The target is the head-to-tail stopper from Actinomycetes.

Target sequence: MDYSSIYGLEGVYLEDSYVLSILETPGRFVFVLDAVLTPEHSQYRPPRPGEQYCYEQAHLDFEEVTEICWLRKVFSESRDATGSVDLGNIDTLTSNGNRYTITGDWGEVEVLSSKRPRFRLQGP

Starting nanobody (VHH) binder, numbered sequentially along the chain: QLQLVESGGGLVQAGGSMRLSCAASGTISNALLGWHRQAPGKQRELVAKIYEDVSFADDSVKGRFTISRDNTKNTVYLQMNSLKVEDTAVYYCAAVLSGRDRDVYWGQGTQVTVSS

Here is the predicted structure of the unmutated complex.
């Protein structure tokens, strides 16, 4: 997996993590995740009763973003009348220089950033 | 189960301002939080959402509405400025918590009516 070599994603399994929301603001592009942690992650705990994986809310955060280009956008946040947005998973995350390409059932987006993305669990 | 209670709605003249509050029965620090609205005869639509310090507002309200949160009070807010008649709706607070069910918790709603 191309993302497995990115610092900060050790012990995170994006292909089974759920994308809860995608947030675009000036200079930032953020995936809000219900993330799957593996035992290699420092915050790993055994799955709760009835859960297959260790799930923790987190985000994958692109900072110093200079350009966002949606090649394909399949979702509309207003389409889910229940307010629950399960956009699927992150199928691929690859980079070529400062250009990151992220894909999933929700679409395909290119993000230009001079910084590598950061994975952050809820708080501190 | 997490309970959400909205307040702050009512009647307001176009061009006015109003602040909605949503009190949660438990911690919301780990939640994706949002405000939705449903106008008569229309489907419920997202107004704004927030996760930690990152927020989004729908294009129809961008620049006029601001979502915020106070984790010490387990409360999420919607500040609504420059209100228009088309903002008339029932406004609902929503929260999404972690876990395989990824259940959405909804409040009962608060009516906002904007008169010309």
């Amino acid at each position: 997996m191309d993302y497995s070599s990115i610092y900060g994603l050790e012990g995170v399994y994006l292909e089974d993590s759920y994308v809860l929301s995608i947030l675009e603001t000036p200079g930032r592009f953020v995936f809000v995740l219900d993330a799957v942690l593996t035992p290699e992650h420092s915050q790993y705990r055994p799955p709760r009763p009835g859960e297959q994986y260790c799930y923790e809310q987190a985000h994958l955060d692109f900072e110093e973003v200079t350009e966002i280009c949606w090649l394909r956008k399949v979702f509309s946040e207003s389409r889910d009348a229940t307010g629950s947005v399960d956009l699927g998973n992150i199928d691929t995350l690859t980079s070529n220089g400062n250009r990151y390409t992220i894909t999933g059932d929700w679409g395909e987006v290119e993000v230009l950033s001079s910084k590598r993305p950061r994975f952050r669990l809820q708080g501190p | 189960q997490l309970q959400l209670v909205e307040s702050g709605g009512g009647l307001v003249q176009a061009g006015g301002s109003m602040r909605l509050s949503c009190a949660a029965s438990g911690t919301i620090s780990n939640a994706l939080l949002g405000w939705h609205r449903q106008a008569p005869g229309k489907q419920r639509e997202l107004v704004a959402k927030i996760y930690e310090d990152v927020s989004f507002a729908d294009d129809s309200v961008k620049g006029r509405f601001t979502i915020s949160r106070d984790n010490t009070k387990n409360t999420v807010y919607l500040q609504m400025n420059s209100l228009k008649v088309e903002d008339t709706a029932v406004y609902y607070c929503a929260a999404v918590l972690s876990g395989r069910d990824r259940d959405v918790y909804w409040g009962q709603g608060t009516q906002v009516t904007v008169s010309s």

All structures and binding outcomes here are predictions from modelled complexes, not measurements.

## Round 1: S98R/R100G

In the binder's CDR3, Ser98 hydrogen-bonds to target Asp34, while Arg100 contacts target Glu51 and the Gly50 backbone. The predicted affinity of S98R/R100G, set against the parent sequence (the best design so far), comes out even. Arg98 forms a salt bridge with target Glu56 but sits near the like-charged Arg48, and Gly100 makes little contact, so gains and losses may cancel.

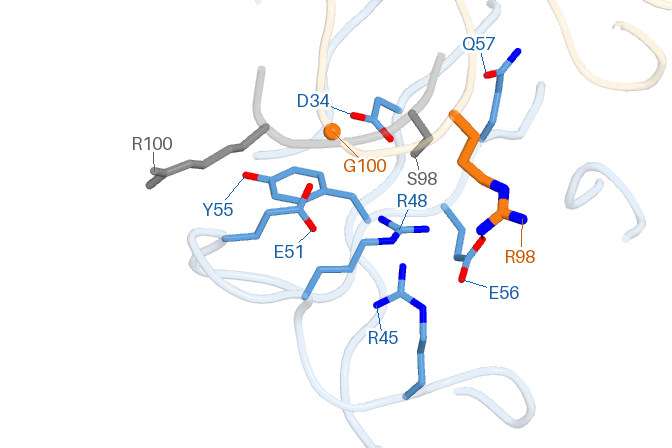
S98R/R100G, with old side chains in gray, new ones in orange, and target residues including Asp34, Arg48 and Glu56 in blue. Here and below, any dashes link polar atoms that lie close in one sampled model; the text follows the consensus of the predictions, so the two can differ.

## Round 2: N30H/V54L

Asn30 in CDR1 rests against target Gln122, and Val54 in CDR2 against target Leu23 and Val30. With N30H/V54L, the binder is predicted to bind about as well as before. His30 adds hydrogen bonds to target Gln122 and the Pro124 backbone, while Leu54 trades target Leu23 for Arg28. The loss of the bond between binder Gly99 and target Asp34 may offset any gain.

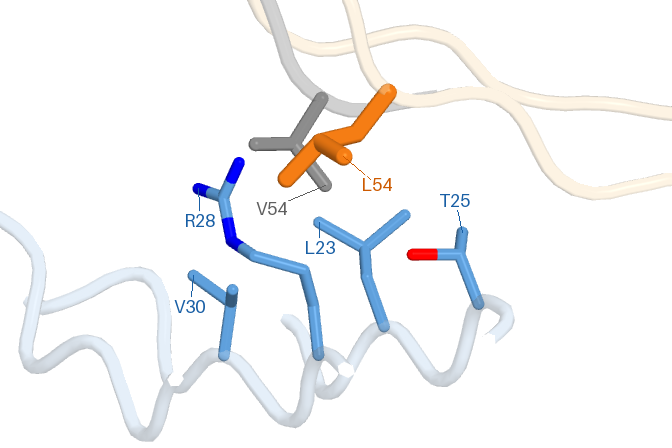
V54L beside target Leu23, Thr25, Arg28 and Val30.

## Round 3: R100V

Binder Arg100 lies against target Glu51 and hydrogen-bonds to the Gly50 backbone. If R100V is made, predicted binding is comparable. Val100 still touches target Glu51 and bonds to it through the backbone, suggesting that the arginine side chain is dispensable.

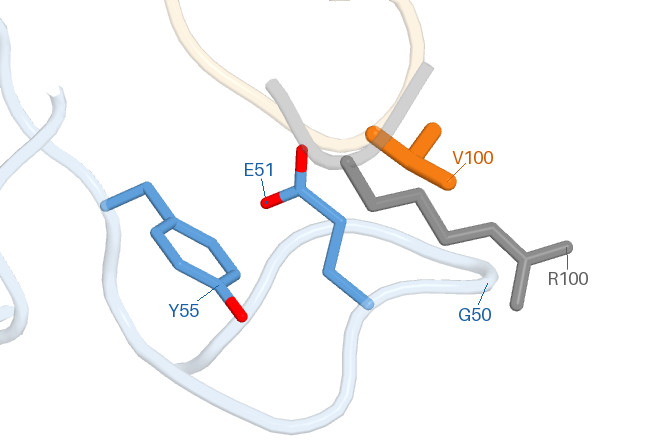
R100V beside target Gly50, Glu51 and Tyr55.

## Round 4: G99H

The backbone of binder Gly99 hydrogen-bonds to target Asp34. The modelled complex with the G99H variant is about as tight as that of the parent sequence. His99 bonds to target Asp34 and meets Tyr55, but binder Leu32, Tyr51 and Phe56 each lose packing, which may cancel the benefit.

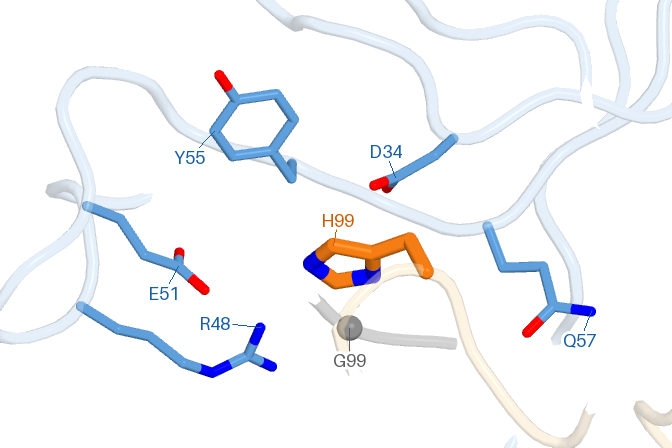
G99H near target Asp34 and Tyr55, with the old binder superimposed on the new pose.

## Round 5: S55T/G99R

Ser55 in CDR2 only grazes target Thr25, and binder Gly99 bonds to target Asp34. The prediction for S55T/G99R is a probable loss in affinity. The variant cannot be placed reliably, so contacts do not explain the loss, and neither mutation can be singled out.

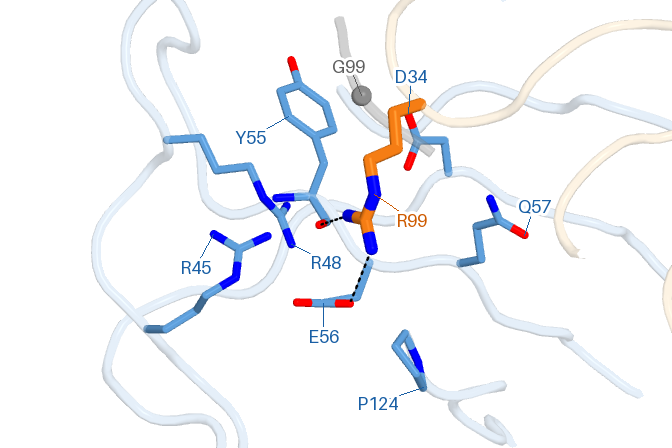
G99R with target Asp34, Arg45, Arg48 and Tyr55.

## Round 6: F56R/G99I

Phe56 in CDR2 leans on target Glu77, while binder Gly99 holds target Asp34. Against the parent sequence, the computed affinity of F56R/G99I comes out behind. No dependable binding geometry emerges, leaving open whether the added charge, the branched side chain or both are responsible.

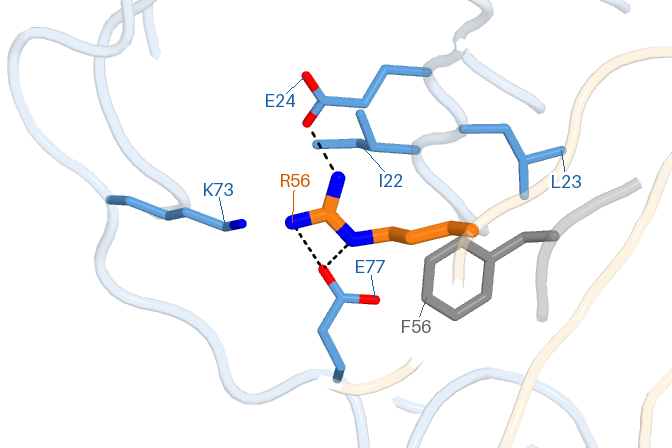
F56R with target Glu24, Lys73 and Glu77.

## Round 7: G99Y/R100I

Binder Gly99 and Arg100 together contact target Asp34, Gly50 and Glu51. As for G99Y/R100I, the binder ends up with worse predicted binding. Its placement is uncertain, so crowding by two adjacent bulky residues is only a conjecture.

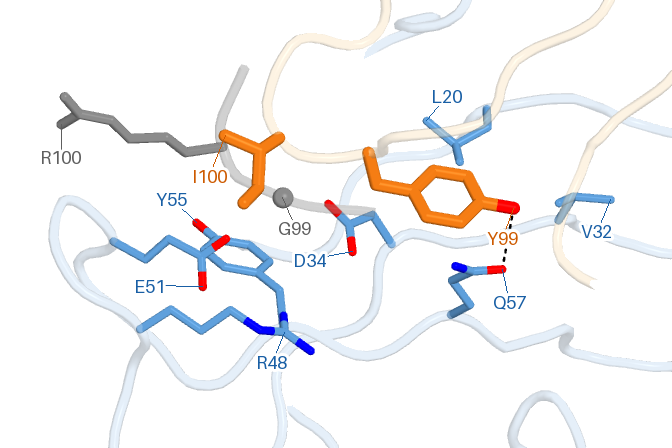
G99Y/R100I with target Asp34, Arg48, Glu51 and Tyr55.

## Round 8: S98Y

Binder Ser98 offers a hydrogen bond to target Asp34. If S98Y is made, binding is expected to be far poorer. The model yields no trustworthy contacts. Since flexible arginine is tolerated here alongside R100G, a rigid ring may be what the site cannot accommodate.

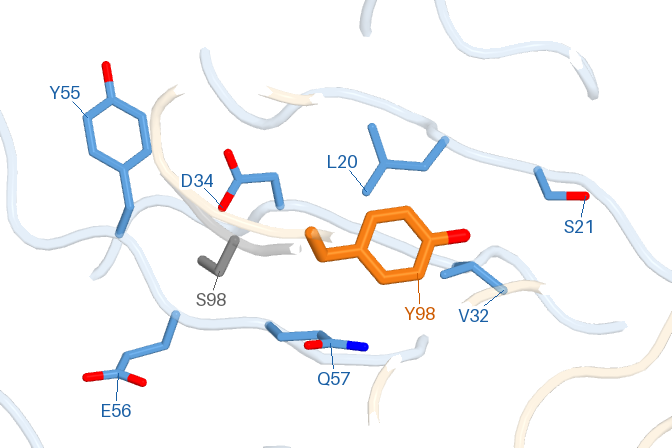
S98Y with target Leu20, Val32, Asp34 and Gln57.

## Round 9: E52T/F56E

In CDR2, Glu52 lies against target His59 and Gln122, and Phe56 against target Glu77. The complex with the E52T/F56E variant is predicted to be tighter than that of the parent sequence. Thr52 makes little contact, while Glu56 hydrogen-bonds to the backbone of target Glu24, despite the nearby negative charge of Glu77. Binder Lys49 loses its salt bridge to Glu77 but gains a bond to the target Ile22 backbone. These bonds along a target strand may explain the gain, though neither mutation is isolated. Both are carried forward.

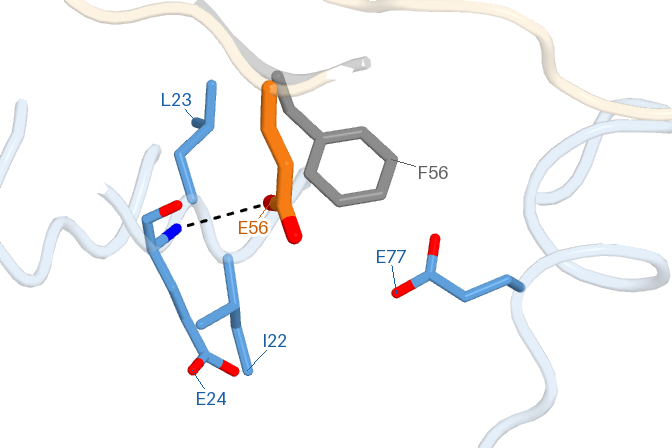
F56E beside target Ile22, Leu23, Glu24 and Glu77.

## Round 10: D53G

Asp53 in CDR2 forms a salt bridge with target Arg28. For D53G, the prediction points to a loss in affinity. Gly53 has no stable target contact, and polar contacts gained elsewhere apparently fail to replace the charge pair.

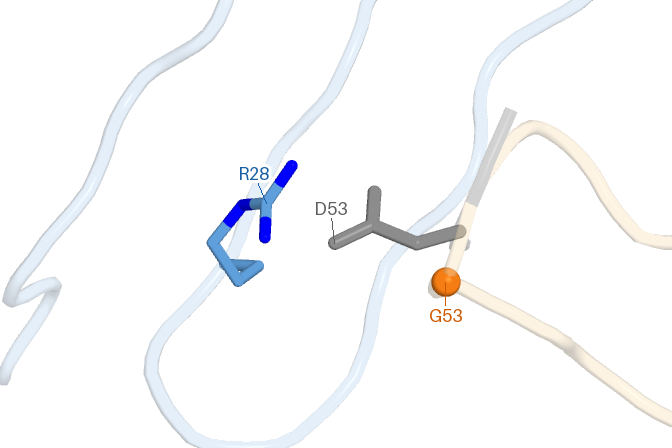
D53G beside target Arg28.

## Round 11: E56N/R102V

Binder Glu56 bonds to the target Glu24 backbone, while Arg102 in CDR3 covers target Tyr18 and Leu20 and forms a salt bridge with Asp34. The predicted affinity of E56N/R102V falls behind that of the parent sequence. Asn56 preserves the backbone bond, whereas Val102 makes no lasting contact. Losing the arginine is thus the likelier cause, although the mutations are not tested separately.

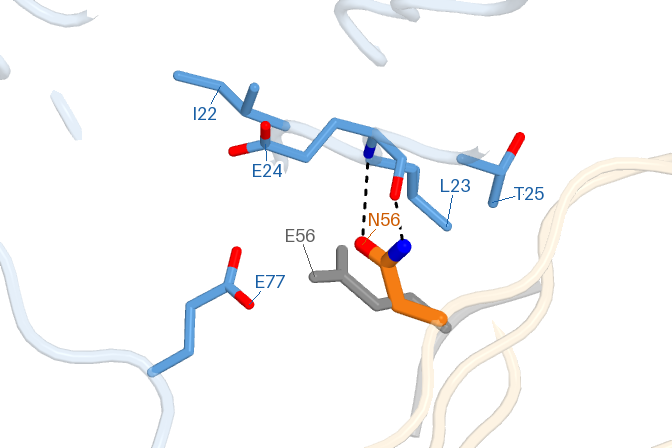
E56N beside target Leu23, Glu24 and Glu77.

## Round 12: V96I/S98G

In the current parent's CDR3, Val96 touches target Val85 and Ser98 touches target Gln57. With V96I/S98G, the binder ends up with better predicted binding. Ile96 stays on Val85, and Gly98 only brushes Gln57. Binder Asn30 and Tyr51 gain hydrogen bonds to target Gln57, and binder Lys49 regains its salt bridge to target Glu77. A larger aliphatic group, a more pliant loop or both may seat the binder better. Both mutations join the parent sequence.

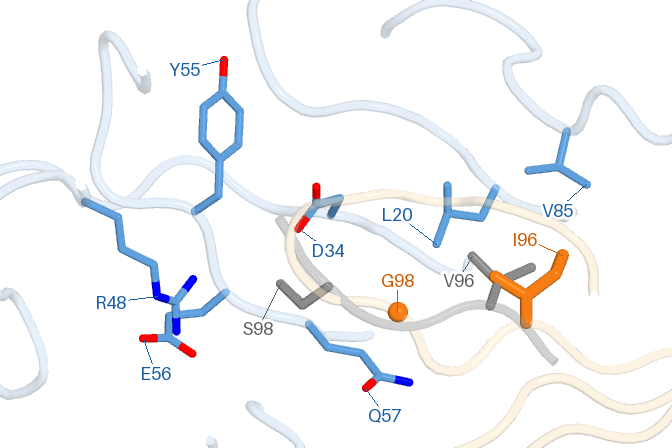
V96I/S98G beside target Leu20, Gln57 and Val85.

## Round 13: V54D/R100L

Binder Val54 sits on target Leu23, Thr25 and Val30, while binder Arg100 now scarcely reaches target Arg48 and Glu51. If V54D/R100L is made, binding is expected to be much poorer. Leu100 rests on target Glu51. Asp54 leaves the largely nonpolar patch, takes over the salt bridge to target Arg28 from binder Asp53, and lies near the like-charged target Asp61. Charge at position 54 is the more plausible cause, though it is not isolated.

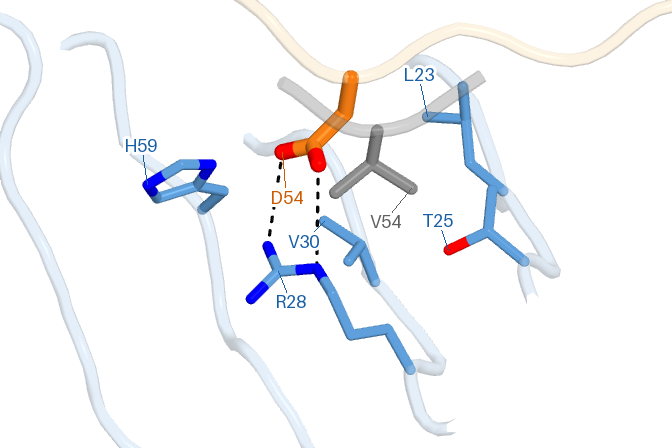
V54D beside target Leu23, Thr25, Arg28 and Val30.

## Round 14: V54E/V104Y

Binder Val54 occupies that same patch, and Val104 in CDR3 touches target Gly83. The modelled complex with V54E/V104Y is far less tight than that of the parent sequence. It has no reliable geometry to interpret. The result fits an intolerance of acidic residues at position 54, but Tyr104 could also contribute.

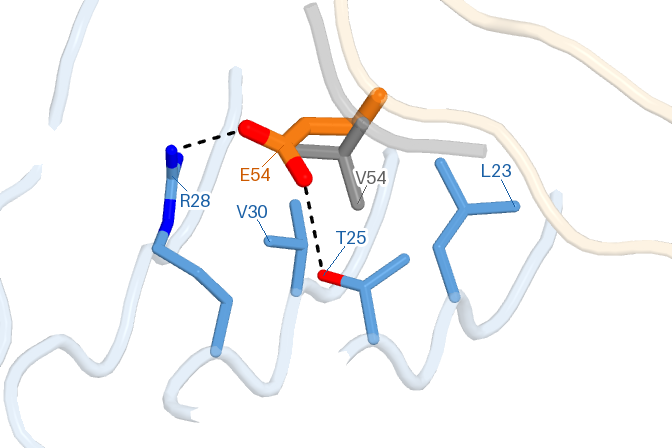
V54E with target Leu23, Thr25, Arg28 and Val30.

## Round 15: R100G

Binder Arg100 makes only glancing contact with target Arg48 and Glu51. The prediction for R100G is a probable gain in affinity. The backbones of Gly100 and Gly99 now bond to target Asp34, that of binder Leu97 bonds to target Gln57, and binder Ile96 reaches target Leu20. Glycine may let the loop settle closer. The even result in round 1 suggests that this depends on context, perhaps on residue 98. R100G is carried forward.

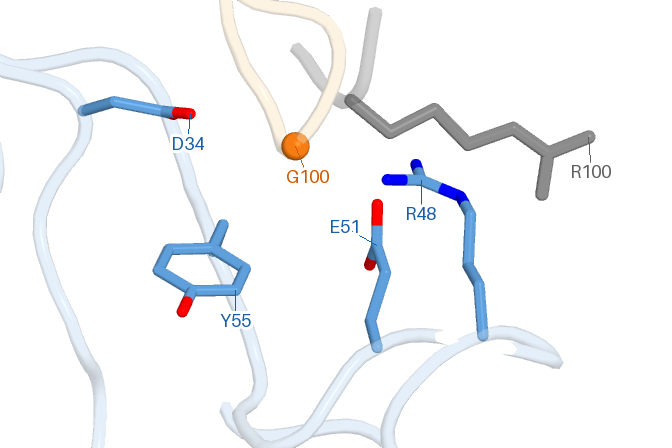
R100G beside target Asp34, Arg48, Glu51 and Tyr55.

## Round 16: G99N

Binder Gly99 bonds through its backbone to target Asp34 and Arg48. Set against the parent sequence, the computed affinity of G99N comes out behind. Asn99 keeps those bonds and adds contacts with target Glu56 and Gln57, but binder Leu97 loses its bond to Gln57 and binder Arg102 its packing against Asp34. The new side chain seems to gain contacts at its neighbours' expense.

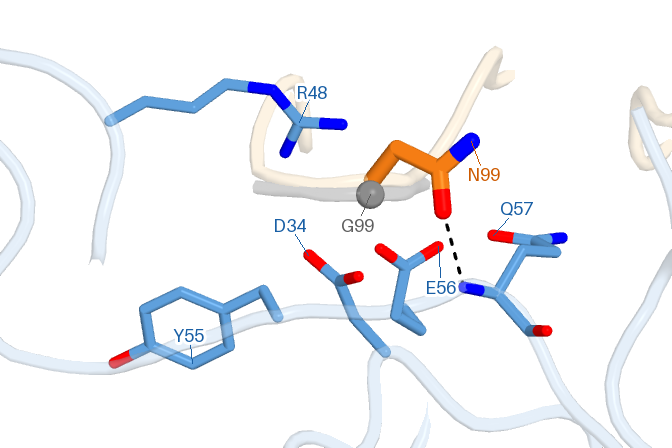
G99N beside target Asp34, Arg48, Glu56 and Gln57.

## Round 17: Y51L

Tyr51 in CDR2 spans target Leu23, Val32, Gln57, His59 and Gln122. With Y51L, the binder is predicted to bind far worse. Leu51 reaches only Val32 and His59, and CDR3 loses contacts with target Leu20 and Gln57. The broad aromatic ring probably fills a surface that leucine cannot cover.

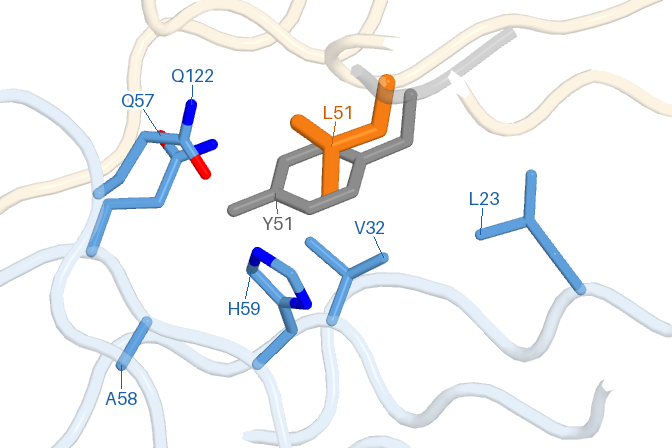
Y51L beside target Leu23, Val32, Gln57, His59 and Gln122.

## Final design

The best design carries E52T/F56E/V96I/S98G/R100G. It is predicted to bind far better than the starting nanobody, with a confidently modelled interface.

Final sequence: QLQLVESGGGLVQAGGSMRLSCAASGTISNALLGWHRQAPGKQRELVAKIYTDVSEADDSVKGRFTISRDNTKNTVYLQMNSLKVEDTAVYYCAAILGGGDRDVYWGQGTQVTVSS

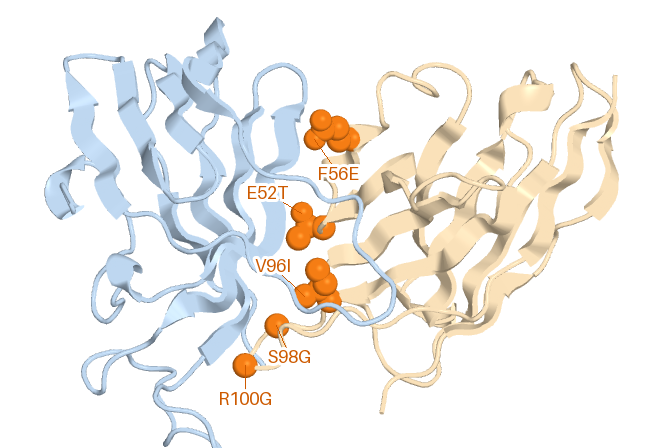
The final complex, with the target in pale blue, the binder in pale orange and the mutated side chains as orange spheres.

## What the predictions favor

Against the target's strands, the predictions favor a CDR2 with aromatic Tyr51, acidic Asp53 facing target Arg28, and an aliphatic residue at 54 over target Leu23 and Val30. Thr52 and Glu56 are favored as a pair, with binder Glu56 and Lys49 bonding to the target backbone at Glu24 and Ile22.

In CDR3, they favor Ile96 against target Leu20 and Val85, together with glycines at 98 to 100, which appear to let the loop backbone reach target Asp34, Arg48 and Gln57. Binder Arg102 supplies both packing and a salt bridge to Asp34. Binder Asp103, Val104 and framework Trp106 engage the target loop from Arg79 to Ser84, though none is tested alone.

The predictions argue against replacing Tyr51 with leucine, removing the Asp53 side chain, or placing tyrosine at 98, and no side chain tried at 99 improves on glycine. On the weaker evidence of paired mutations, they also disfavor acidic residues at 54 and the loss of Arg102.